# Reshaping an antibody interface against a Streptomyces SsgA family regulator

The starting design is an antibody Fv that sits mainly against the beta strands of its target, an SsgA family sporulation and cell division regulator from Streptomyces. None of these binders was made or tested, so all structures and outcomes are predictions.

Target sequence: MPTHSALADVYMAVAGAGRVPFLAHLFYDSADPYTVQVQFFDRGTALARWHFDRQMLAEGLHRRVGEGDVAFRPHGTADGDEVLMELRDHTAPGLRTAVVGADTATVAEFLEHTYALVPAGTETLDLDGPLQDLLAR

Starting design: VH: QVQLVQSGAEVKKPGASVKVSCKASGYTFTNYLMNWVRQATGQGLEWMGWIYPKSGFTGYAQKFQGRVTMTRNTSISTAYMELSSLRSEDTAVYYCARANLGPYGFSLDYWGQGTTVTVSS VL: QSVLTQPPSVSAAPGQKVTISCSGSSSDFASRDVSWYQQLPGTAPKLLIYDNNKRASGIPDRFSGSKSGTSATLGITGLQTGDEADYYCGTSDASDPLAEVFGGGTKLTVL

Modelled complex:
Amino acid sequence: MPTHSALADVYMAVAGAGRVPFLAHLFYDSADPYTVQVQFFDRGTALARWHFDRQMLAEGLHRRVGEGDVAFRPHGTADGDEVLMELRDHTAPGLRTAVVGADTATVAEFLEHTYALVPAGTETLDLDGPLQDLLAR
Amino acid sequence: QVQLVQSGAEVKKPGASVKVSCKASGYTFTNYLMNWVRQATGQGLEWMGWIYPKSGFTGYAQKFQGRVTMTRNTSISTAYMELSSLRSEDTAVYYCARANLGPYGFSLDYWGQGTTVTVSS
Amino acid sequence: QSVLTQPPSVSAAPGQKVTISCSGSSSDFASRDVSWYQQLPGTAPKLLIYDNNKRASGIPDRFSGSKSGTSATLGITGLQTGDEADYYCGTSDASDPLAEVFGGGTKLTVL
């Protein structure tokens, strides 16, 4: 099944340190067509891997969407437009929340490639394989 | 055609530094990690680290931490690896190689021709 | 995982088949993709196989890869004298997925 990957710089606001840059790897597999995987790295060390709804991320480029553990919204900076990823991590004691900014153009280009693989509204699982084998007799 | 062309051979004395260049063409330089790998004569491949050319972020193998610096100049699509405090055991061929990432690993899909660095007294 | 183990050498006659193994020492190896590289004498390594079993561009189908549990295998059929080379497996480190770990290499001799 076709896949697409991209690297991106992302930035997190850290108290007392300002905006701290991290590396992100964005990944899409057409076999899981609703989902975008994003893995964050701090100087080579793998951090959390997140699974985002592709359509929610795409809508988040233009308006606030989401609830619970994941929300996206557009944000303008002096250096250009970003999408903010508001992420809650419940695996540690207490609620941990991070806000990660990514360049809007970079995320939009990544999504454009994913929609070229599997257009919006066509994400249904292909159930025809076993049926086609049955009918080919 | 993806191509990685490295700078020429170097002869250095112990304690000196060497800086090897790797000029990329045929692809968008800032979209892929660039890796550095070395190989001493008759030995296997030894991974040294990576640089992400867009941001300049690096990750180094523990063995080289503190002695290696990887940089780039995006306007000329060129990556650099500098190794300091050279010793005779640093004598090797140094390769740049482009990484293609997947979710469960990566591959080094294009390699430079190699740069021989000889460290002798 | 900290070590990928390969046999130091293998040999076979022209036209024969050979396999080269690559073993990881940790359970994480099963979840990591393996790549294979060919290094002809005096040349840079070249990617043969990525994602365990996918051939790189321009690599003939007599080169194949497979992976099962803690072991990966490179298969070469129809051996030619030009296949005489060192072969390396590689995978990402268990604790640092952007770090590469190489096997020690296998010298293939075509007799």
């Amino acid at each position: 099944m076709p896949t697409h990957s991209a690297l991106a710089d992302v930035y997190m606001a850290v108290a007392g340190a300002g905006r701290v840059p991290f590396l992100a790897h964005l990944f899409y597999d057409s076999a899981d067509p609703y989902t975008v995987q994003v893995q964050f790295f701090d100087r080579g060390t793998a951090l959390a891997r997140w699974h985002f709804d592709r359509q929610m991320l795409a809508e988040g480029l233009h308006r606030r969407v989401g609830e619970g553990d994941v929300a996206f919204r557009p944000h303008g900076t002096a250096d250009g437009d970003e999408v903010l990823m508001e992420l809650r991590d419940h695996t540690a004691p207490g609620l941990r929340t991070a806000v990660v900014g990514a360049d809007t153009a970079t995320v939009a280009e990544f999504l454009e490639h994913t929609y070229a693989l599997v257009p919006a509204g066509t994400e249904t699982l292909d159930l025809d394989g076993p049926l086609q084998d049955l009918l080919a007799r | 055609q993806v191509q990685l062309v490295q700078s020429g051979a170097e002869v250095k004395k112990p304690g000196a530094s060497v800086k090897v260049s790797c000029k990329a063409s045929g692809y968008t330089f800032t979209n892929y990690l660039m890796n550095w790998v070395r190989q001493a004569t008759g030995q296997g491949l030894e991974w040294m680290g990576w640089i992400y050319p867009k941001s300049g972020f690096t990750g180094y193998a523990q063995k080289f931490q503190g002695r290696v610096t990887m940089t780039r100049n995006t306007s000329i699509s060129t990556a650099y690896m500098e190794l300091s405090s050279l010793r005779s055991e640093d004598t090797a061929v140094y390769y740049c190689a482009r990484a293609n990432l997947g979710p469960y690993g990566f591959s080094l899909d294009y390699w430079g021709q190699g740069t021989t660095v000889t460290v002798s007294s | 995982q900290s070590v990928l183990t390969q046999p130091p050498s293998v040999s076979a006659a022209p036209g024969q088949k050979v396999t080269i193994s690559c073993s990881g020492s940790s359970s994480d190896f099963a979840s990591r993709d393996v790549s294979w590289y060919q290094q002809l004498p005096g040349t840079a390594p070249k990617l043969l196989i990525y994602d365990n079993n996918k051939r790189a561009s321009g690599i003939p189908d007599r080169f194949s890869g497979s992976k099962s549990g803690t072991s990966a295998t490179l298969g070469i059929t129809g051996l030619q004298t030009g296949d005489e080379a060192d072969y390396y497996c590689g995978t990402s480190d268990a604790s640092d997925p952007l770090a590469e770990v190489f096997g020690g290499g296998t010298k293939l001799t075509v007799l």

Binder residues carry H: for the heavy chain or L: for the light chain, and target residues have no prefix. Numbering runs sequentially along each chain rather than following an antibody scheme.

H:Leu33 and H:Tyr52 gather around the target's Leu7, with H:Phe57 nearby on Pro21 and Phe22. CDR-H3 reaches Ser5, His25, Phe27 and Arg49, while CDR-L3 covers Phe41, Gly44 and Ala46. Each variant is built on and compared with the baseline, meaning the best design so far.

## 1. What happens with H:Tyr32 to Val and H:Lys54 to Pro?

The pair ranks worse. H:Tyr32 in CDR-H1 only grazes Leu7, while H:Lys54 in CDR-H2 hydrogen bonds to Thr106, which a proline side chain cannot do. That loss may matter, but the variant has no reliable pose and the substitutions cannot be judged separately.

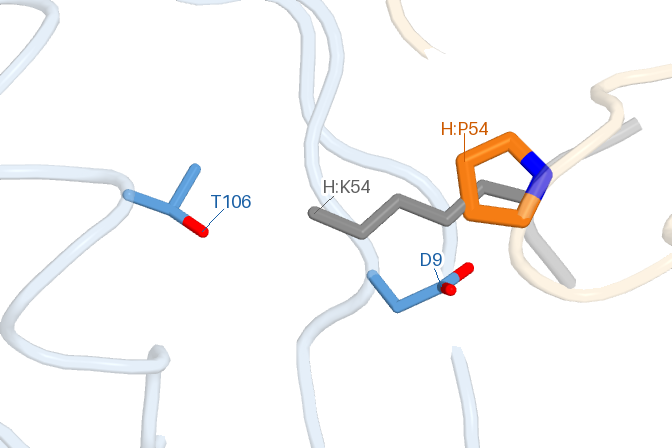
H:Lys54 to Pro, with the old side chain in gray, the new one in orange, and target residues Asp9 and Thr106 in blue. Throughout, dashed lines are the polar contacts of just the one model drawn; the text follows the consensus of the predictions, so the two can differ.

## 2. How does H:Asn31 to Met fare?

It scores below the baseline. This CDR-H1 asparagine makes only glancing contact with Leu7. Methionine is longer and less polar, but its placement is uncertain, so the contacts leave the drop unexplained.

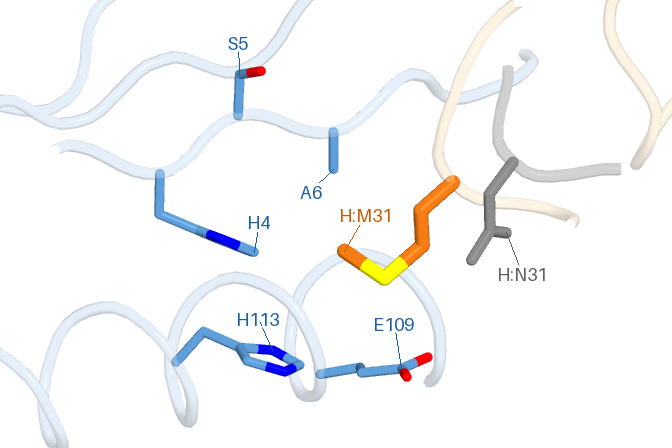
H:Asn31 to Met, shown with His4, Ser5, Ala6, Glu109 and His113.

## 3. What does L:Pro97 to Asn do?

The modelled interaction gets weaker. The proline in CDR-L3 rests against Phe41 and Ala46. A short polar amide may suit those nonpolar neighbors less well, though there is no dependable pose to confirm it.

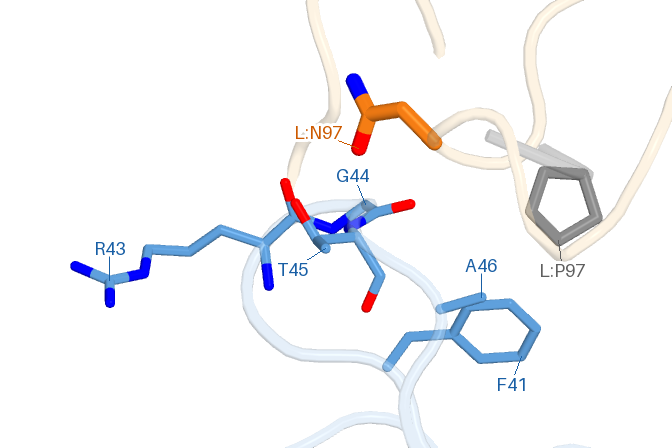
L:Pro97 to Asn, laid onto the earlier design's pose beside Phe41, Gly44 and Ala46.

## 4. What about H:Leu33 to Ile with L:Leu98 to Ser?

Together they are predicted to destabilize the complex. H:Leu33 in CDR-H1 touches Leu7, and L:Leu98 in CDR-L3 touches Phe41. Isoleucine branches closer to the backbone, and serine gives up most of leucine's nonpolar surface. Either could loosen the fit, and the new contacts are uncertain.

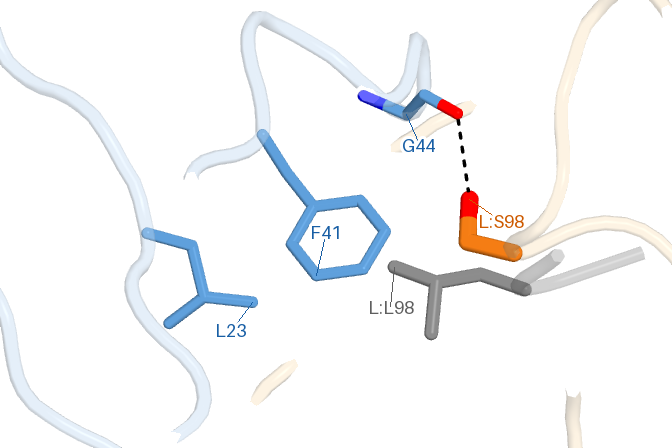
L:Leu98 to Ser, shown with Leu23, Phe41 and Gly44.

## 5. Where does H:Tyr52 to Ile rank?

This variant ranks worse. The CDR-H2 tyrosine lies across Leu7, Asp9 and Leu23 and hydrogen bonds to the Leu7 backbone. Isoleucine cannot be placed reliably, but a shorter, branched side chain probably covers less of that surface.

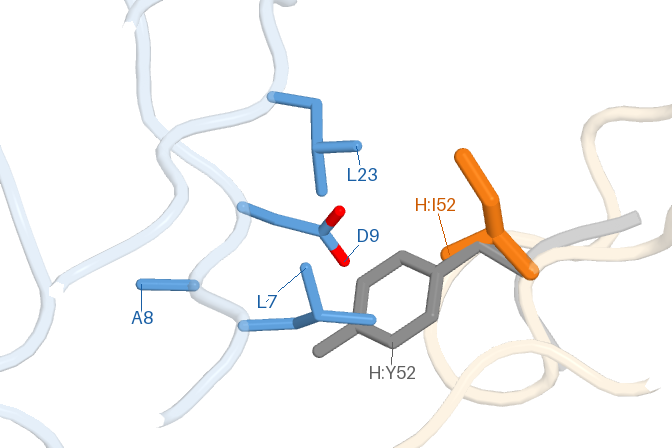
H:Tyr52 to Ile, shown with Leu7, Ala8, Asp9 and Leu23.

## 6. What follows from H:Ser55 to His?

The result scores below the baseline. H:Ser55 in CDR-H2 hydrogen bonds to Asp9, a natural partner for a small hydroxyl. A bulky histidine ring may not reproduce that geometry, although the variant's pose is unresolved.

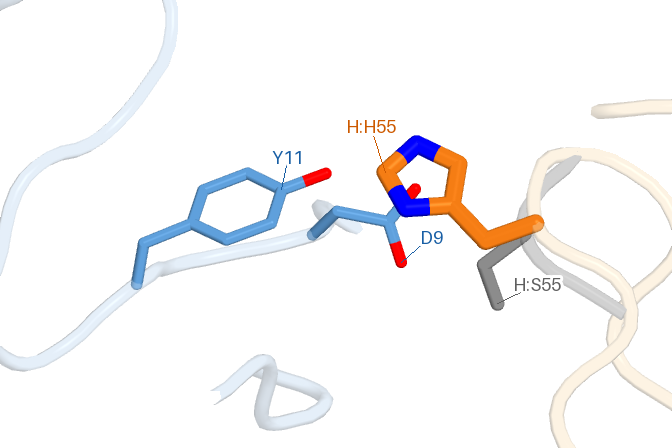
H:Ser55 to His, laid onto the earlier design's pose beside Asp9 and Tyr11.

## 7. How does L:Arg32 to Thr fare?

It ranks better and becomes the baseline. Neither residue holds a steady contact with the target from this CDR-L1 position. The substitution removes a long, positively charged side chain, but the contacts do not explain the gain.

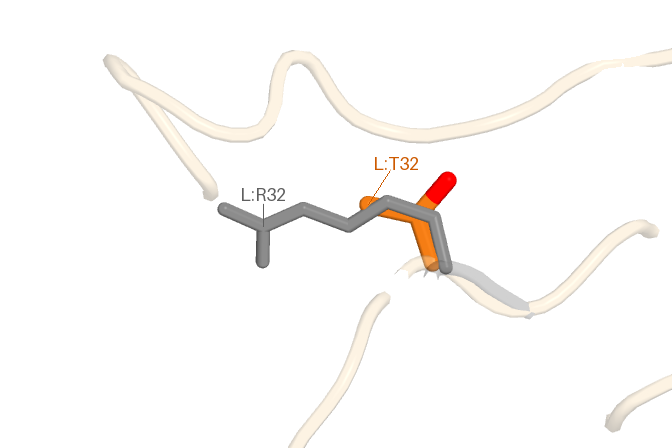
L:Arg32 to Thr, with no target residue close enough to draw.

## 8. What does L:Leu98 to Trp do?

The modelled interaction gets much weaker. Leucine fits against Phe41, whereas the tryptophan variant has no trustworthy pose. Both side chains are hydrophobic, so the likely trouble is the size and shape of the indole ring.

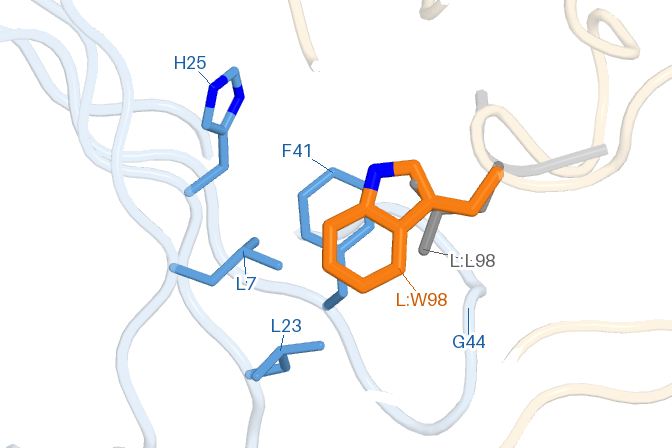
L:Leu98 to Trp, shown with Leu7, Leu23, His25, Phe41 and Gly44.

## 9. What happens with L:Ser95 to Met?

The variant ranks worse. This CDR-L3 serine just brushes Ala46, and methionine finds no lasting partner, although H:Trp50 gains packing against Leu23. An exposed hydrophobic side chain may be a cost, but the contacts give no clear reason.

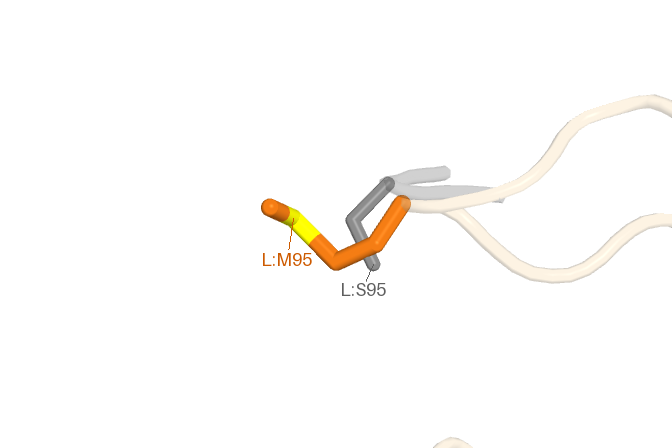
L:Ser95 to Met, with no target residue near enough to show.

## 10. Where does H:Phe57 to Met rank?

It scores above the baseline and is carried forward. Methionine keeps this CDR-H2 position against Pro21 and Phe22, and elsewhere L:Asp96 regains the contact with Gly44 that it has in the starting design. A flexible nonpolar chain may settle onto this patch more easily than a rigid ring.

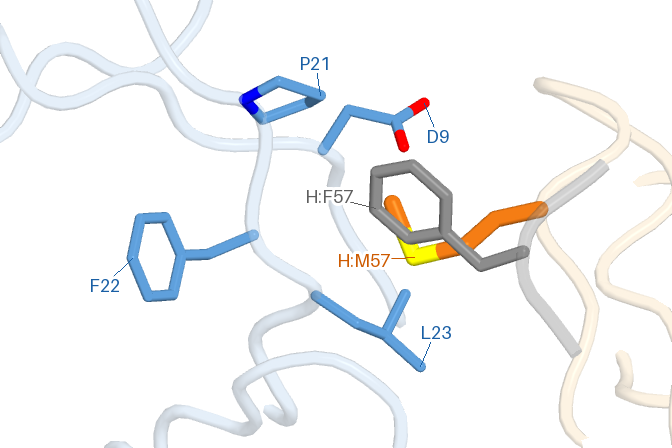
H:Phe57 to Met, shown with Asp9, Pro21, Phe22 and Leu23.

## 11. What about L:Pro97 to Lys?

This substitution is predicted to stabilize the complex, and it joins the baseline. Proline touches Phe41 and Ala46, while lysine keeps Ala46 and forms a hydrogen bond between its own backbone and that of Gly44.

Replacing proline frees a backbone NH, which may help. Asparagine frees it too and ranks worse, so lysine's long side chain probably matters as well.

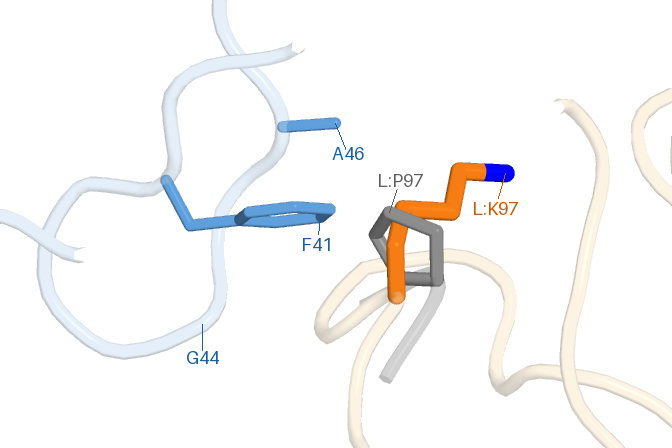
L:Pro97 to Lys, shown with Phe41, Gly44 and Ala46.

## 12. What follows from L:Ser31 to Gly?

The ranking is about unchanged, so serine stays. Neither residue engages the target steadily from CDR-L1, yet contacts shift elsewhere. L:Lys97 loses its Gly44 bond and Ala46 packing, and L:Asp96 trades packing on Gly44 for a backbone hydrogen bond with Ala46. L:Leu98 gains a backbone bond with Gly44, and H:Leu101 reaches Leu7. These changes may roughly cancel.

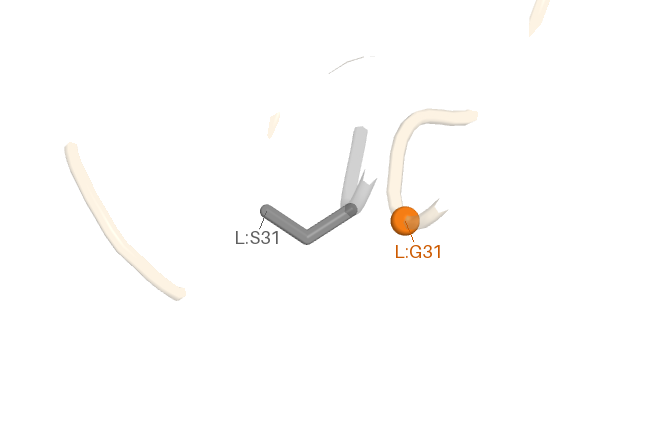
L:Ser31 to Gly, with no target residue within drawing range.

## 13. How does H:Tyr52 to Leu fare?

It scores far below the baseline. Leucine still touches Leu7 and Leu23, but loses tyrosine's packing on Ala8 and Asp9 and its hydrogen bond to the Leu7 backbone. H:Met57 also comes away from Phe22. As with isoleucine, an aliphatic side chain seems a poor substitute for the broad ring.

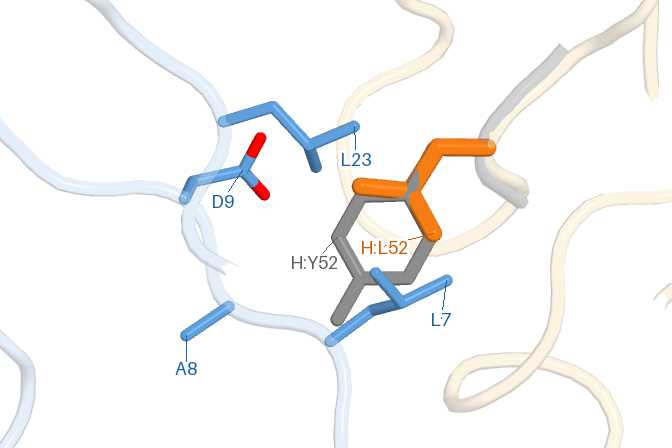
H:Tyr52 to Leu, shown with Leu7, Ala8, Asp9 and Leu23.

## 14. What does H:Pro103 to Asp do?

It is predicted to destabilize the complex substantially. This CDR-H3 proline lies against Phe27 while its backbone hydrogen bonds to Arg49. Aspartate keeps the Phe27 contact but loses the bond, and no salt bridge to Arg49 replaces it. Proline may hold the loop in the shape that the bond requires.

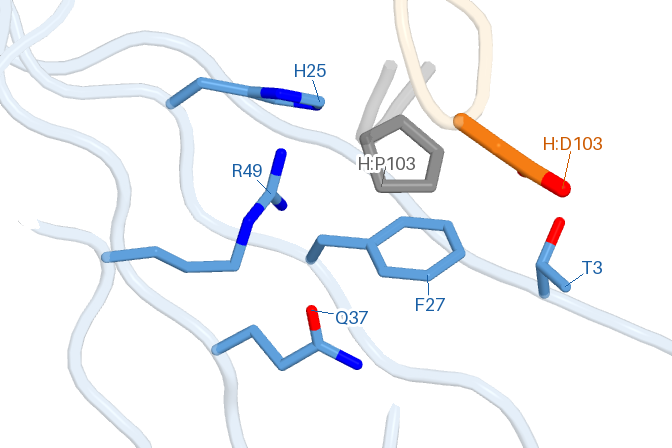
H:Pro103 to Asp, shown with Thr3, His25, Phe27, Gln37 and Arg49.

## 15. Where does H:Leu33 to Lys rank?

This variant ranks far worse. Leucine makes a hydrophobic contact with Leu7, and the lysine variant cannot be positioned with confidence. Bringing a charge onto that nonpolar surface is a plausible cause.

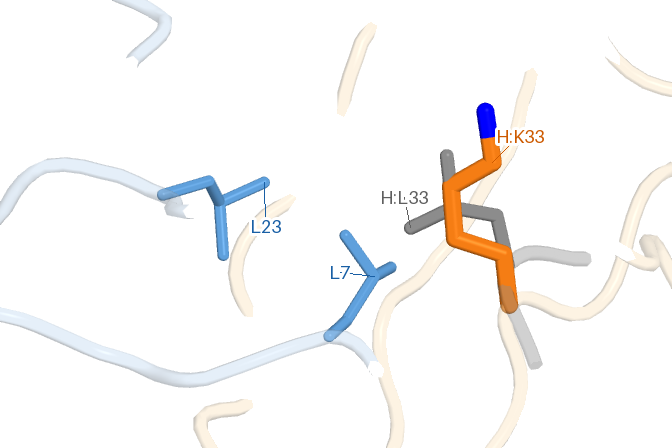
H:Leu33 to Lys, shown with Leu7 and Leu23.

## 16. What happens with H:Tyr52 to Phe and H:Leu101 to Gln?

The modelled interaction gets stronger, and both substitutions are kept. Phenylalanine loses the hydrogen bond to Leu7 but still covers Leu7, Ala8, Asp9 and Leu23, suggesting that the ring matters more than the hydroxyl.

In CDR-H3, glutamine keeps leucine's packing on His25, adds Leu7, and makes a backbone hydrogen bond to His25 in place of the one to Ser5. Meanwhile, H:Trp50 and H:Met57 lose contact with Leu23. Neither substitution is tried alone, so the credit belongs to the pair.

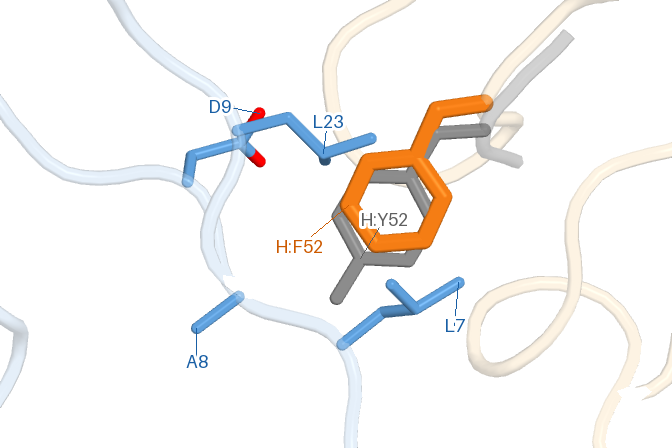
H:Tyr52 to Phe, shown with Leu7, Ala8, Asp9 and Leu23.

## The final design

Variant 16 is the best overall, ranking far better than the start with a confidently predicted interface. It carries L:Arg32 to Thr, H:Phe57 to Met, L:Pro97 to Lys, H:Tyr52 to Phe and H:Leu101 to Gln.

Final sequence: VH: QVQLVQSGAEVKKPGASVKVSCKASGYTFTNYLMNWVRQATGQGLEWMGWIFPKSGMTGYAQKFQGRVTMTRNTSISTAYMELSSLRSEDTAVYYCARANQGPYGFSLDYWGQGTTVTVSS VL: QSVLTQPPSVSAAPGQKVTISCSGSSSDFASTDVSWYQQLPGTAPKLLIYDNNKRASGIPDRFSGSKSGTSATLGITGLQTGDEADYYCGTSDASDKLAEVFGGGTKLTVL

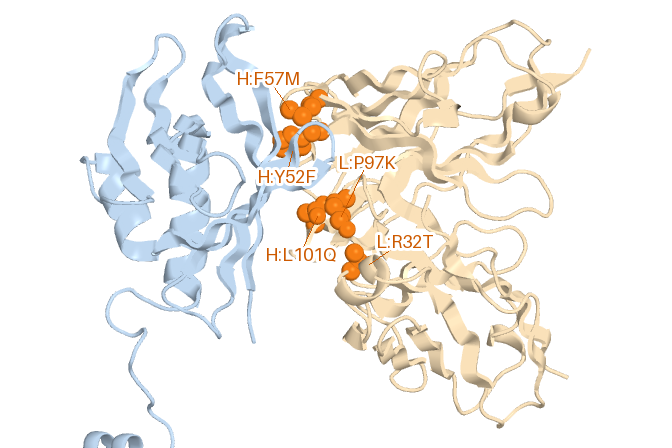
The final complex, with the target in pale blue, the binder in pale orange, and side chains that differ from the start as orange spheres.

## What this target wants from a binder

The predictions favor nonpolar cover over Leu7 and Leu23, supplied by H:Leu33 and an aromatic ring at H:52. Beside them, they favor small, polar H:Ser55 for Asp9 and flexible H:Met57 for Pro21 and Phe22.

In CDR-H3, the preferred design keeps H:Pro103 against Phe27 with its backbone bonded to Arg49. H:Gln101, assessed only alongside H:Phe52, spans Leu7 and His25. In CDR-L3, L:Asp96, L:Lys97 and L:Leu98 cover Phe41, Gly44 and Ala46, with lysine bonding to Gly44 through its backbone.

The predictions most strongly disfavor lysine at H:33, leucine at H:52, aspartate at H:103 and tryptophan at L:98. Isoleucine at H:52, histidine at H:55, asparagine at L:97 and methionine at the peripheral H:31 or L:95 also rank worse. Overall, they favor side chains shaped to each patch over simply adding bulk or hydrophobicity.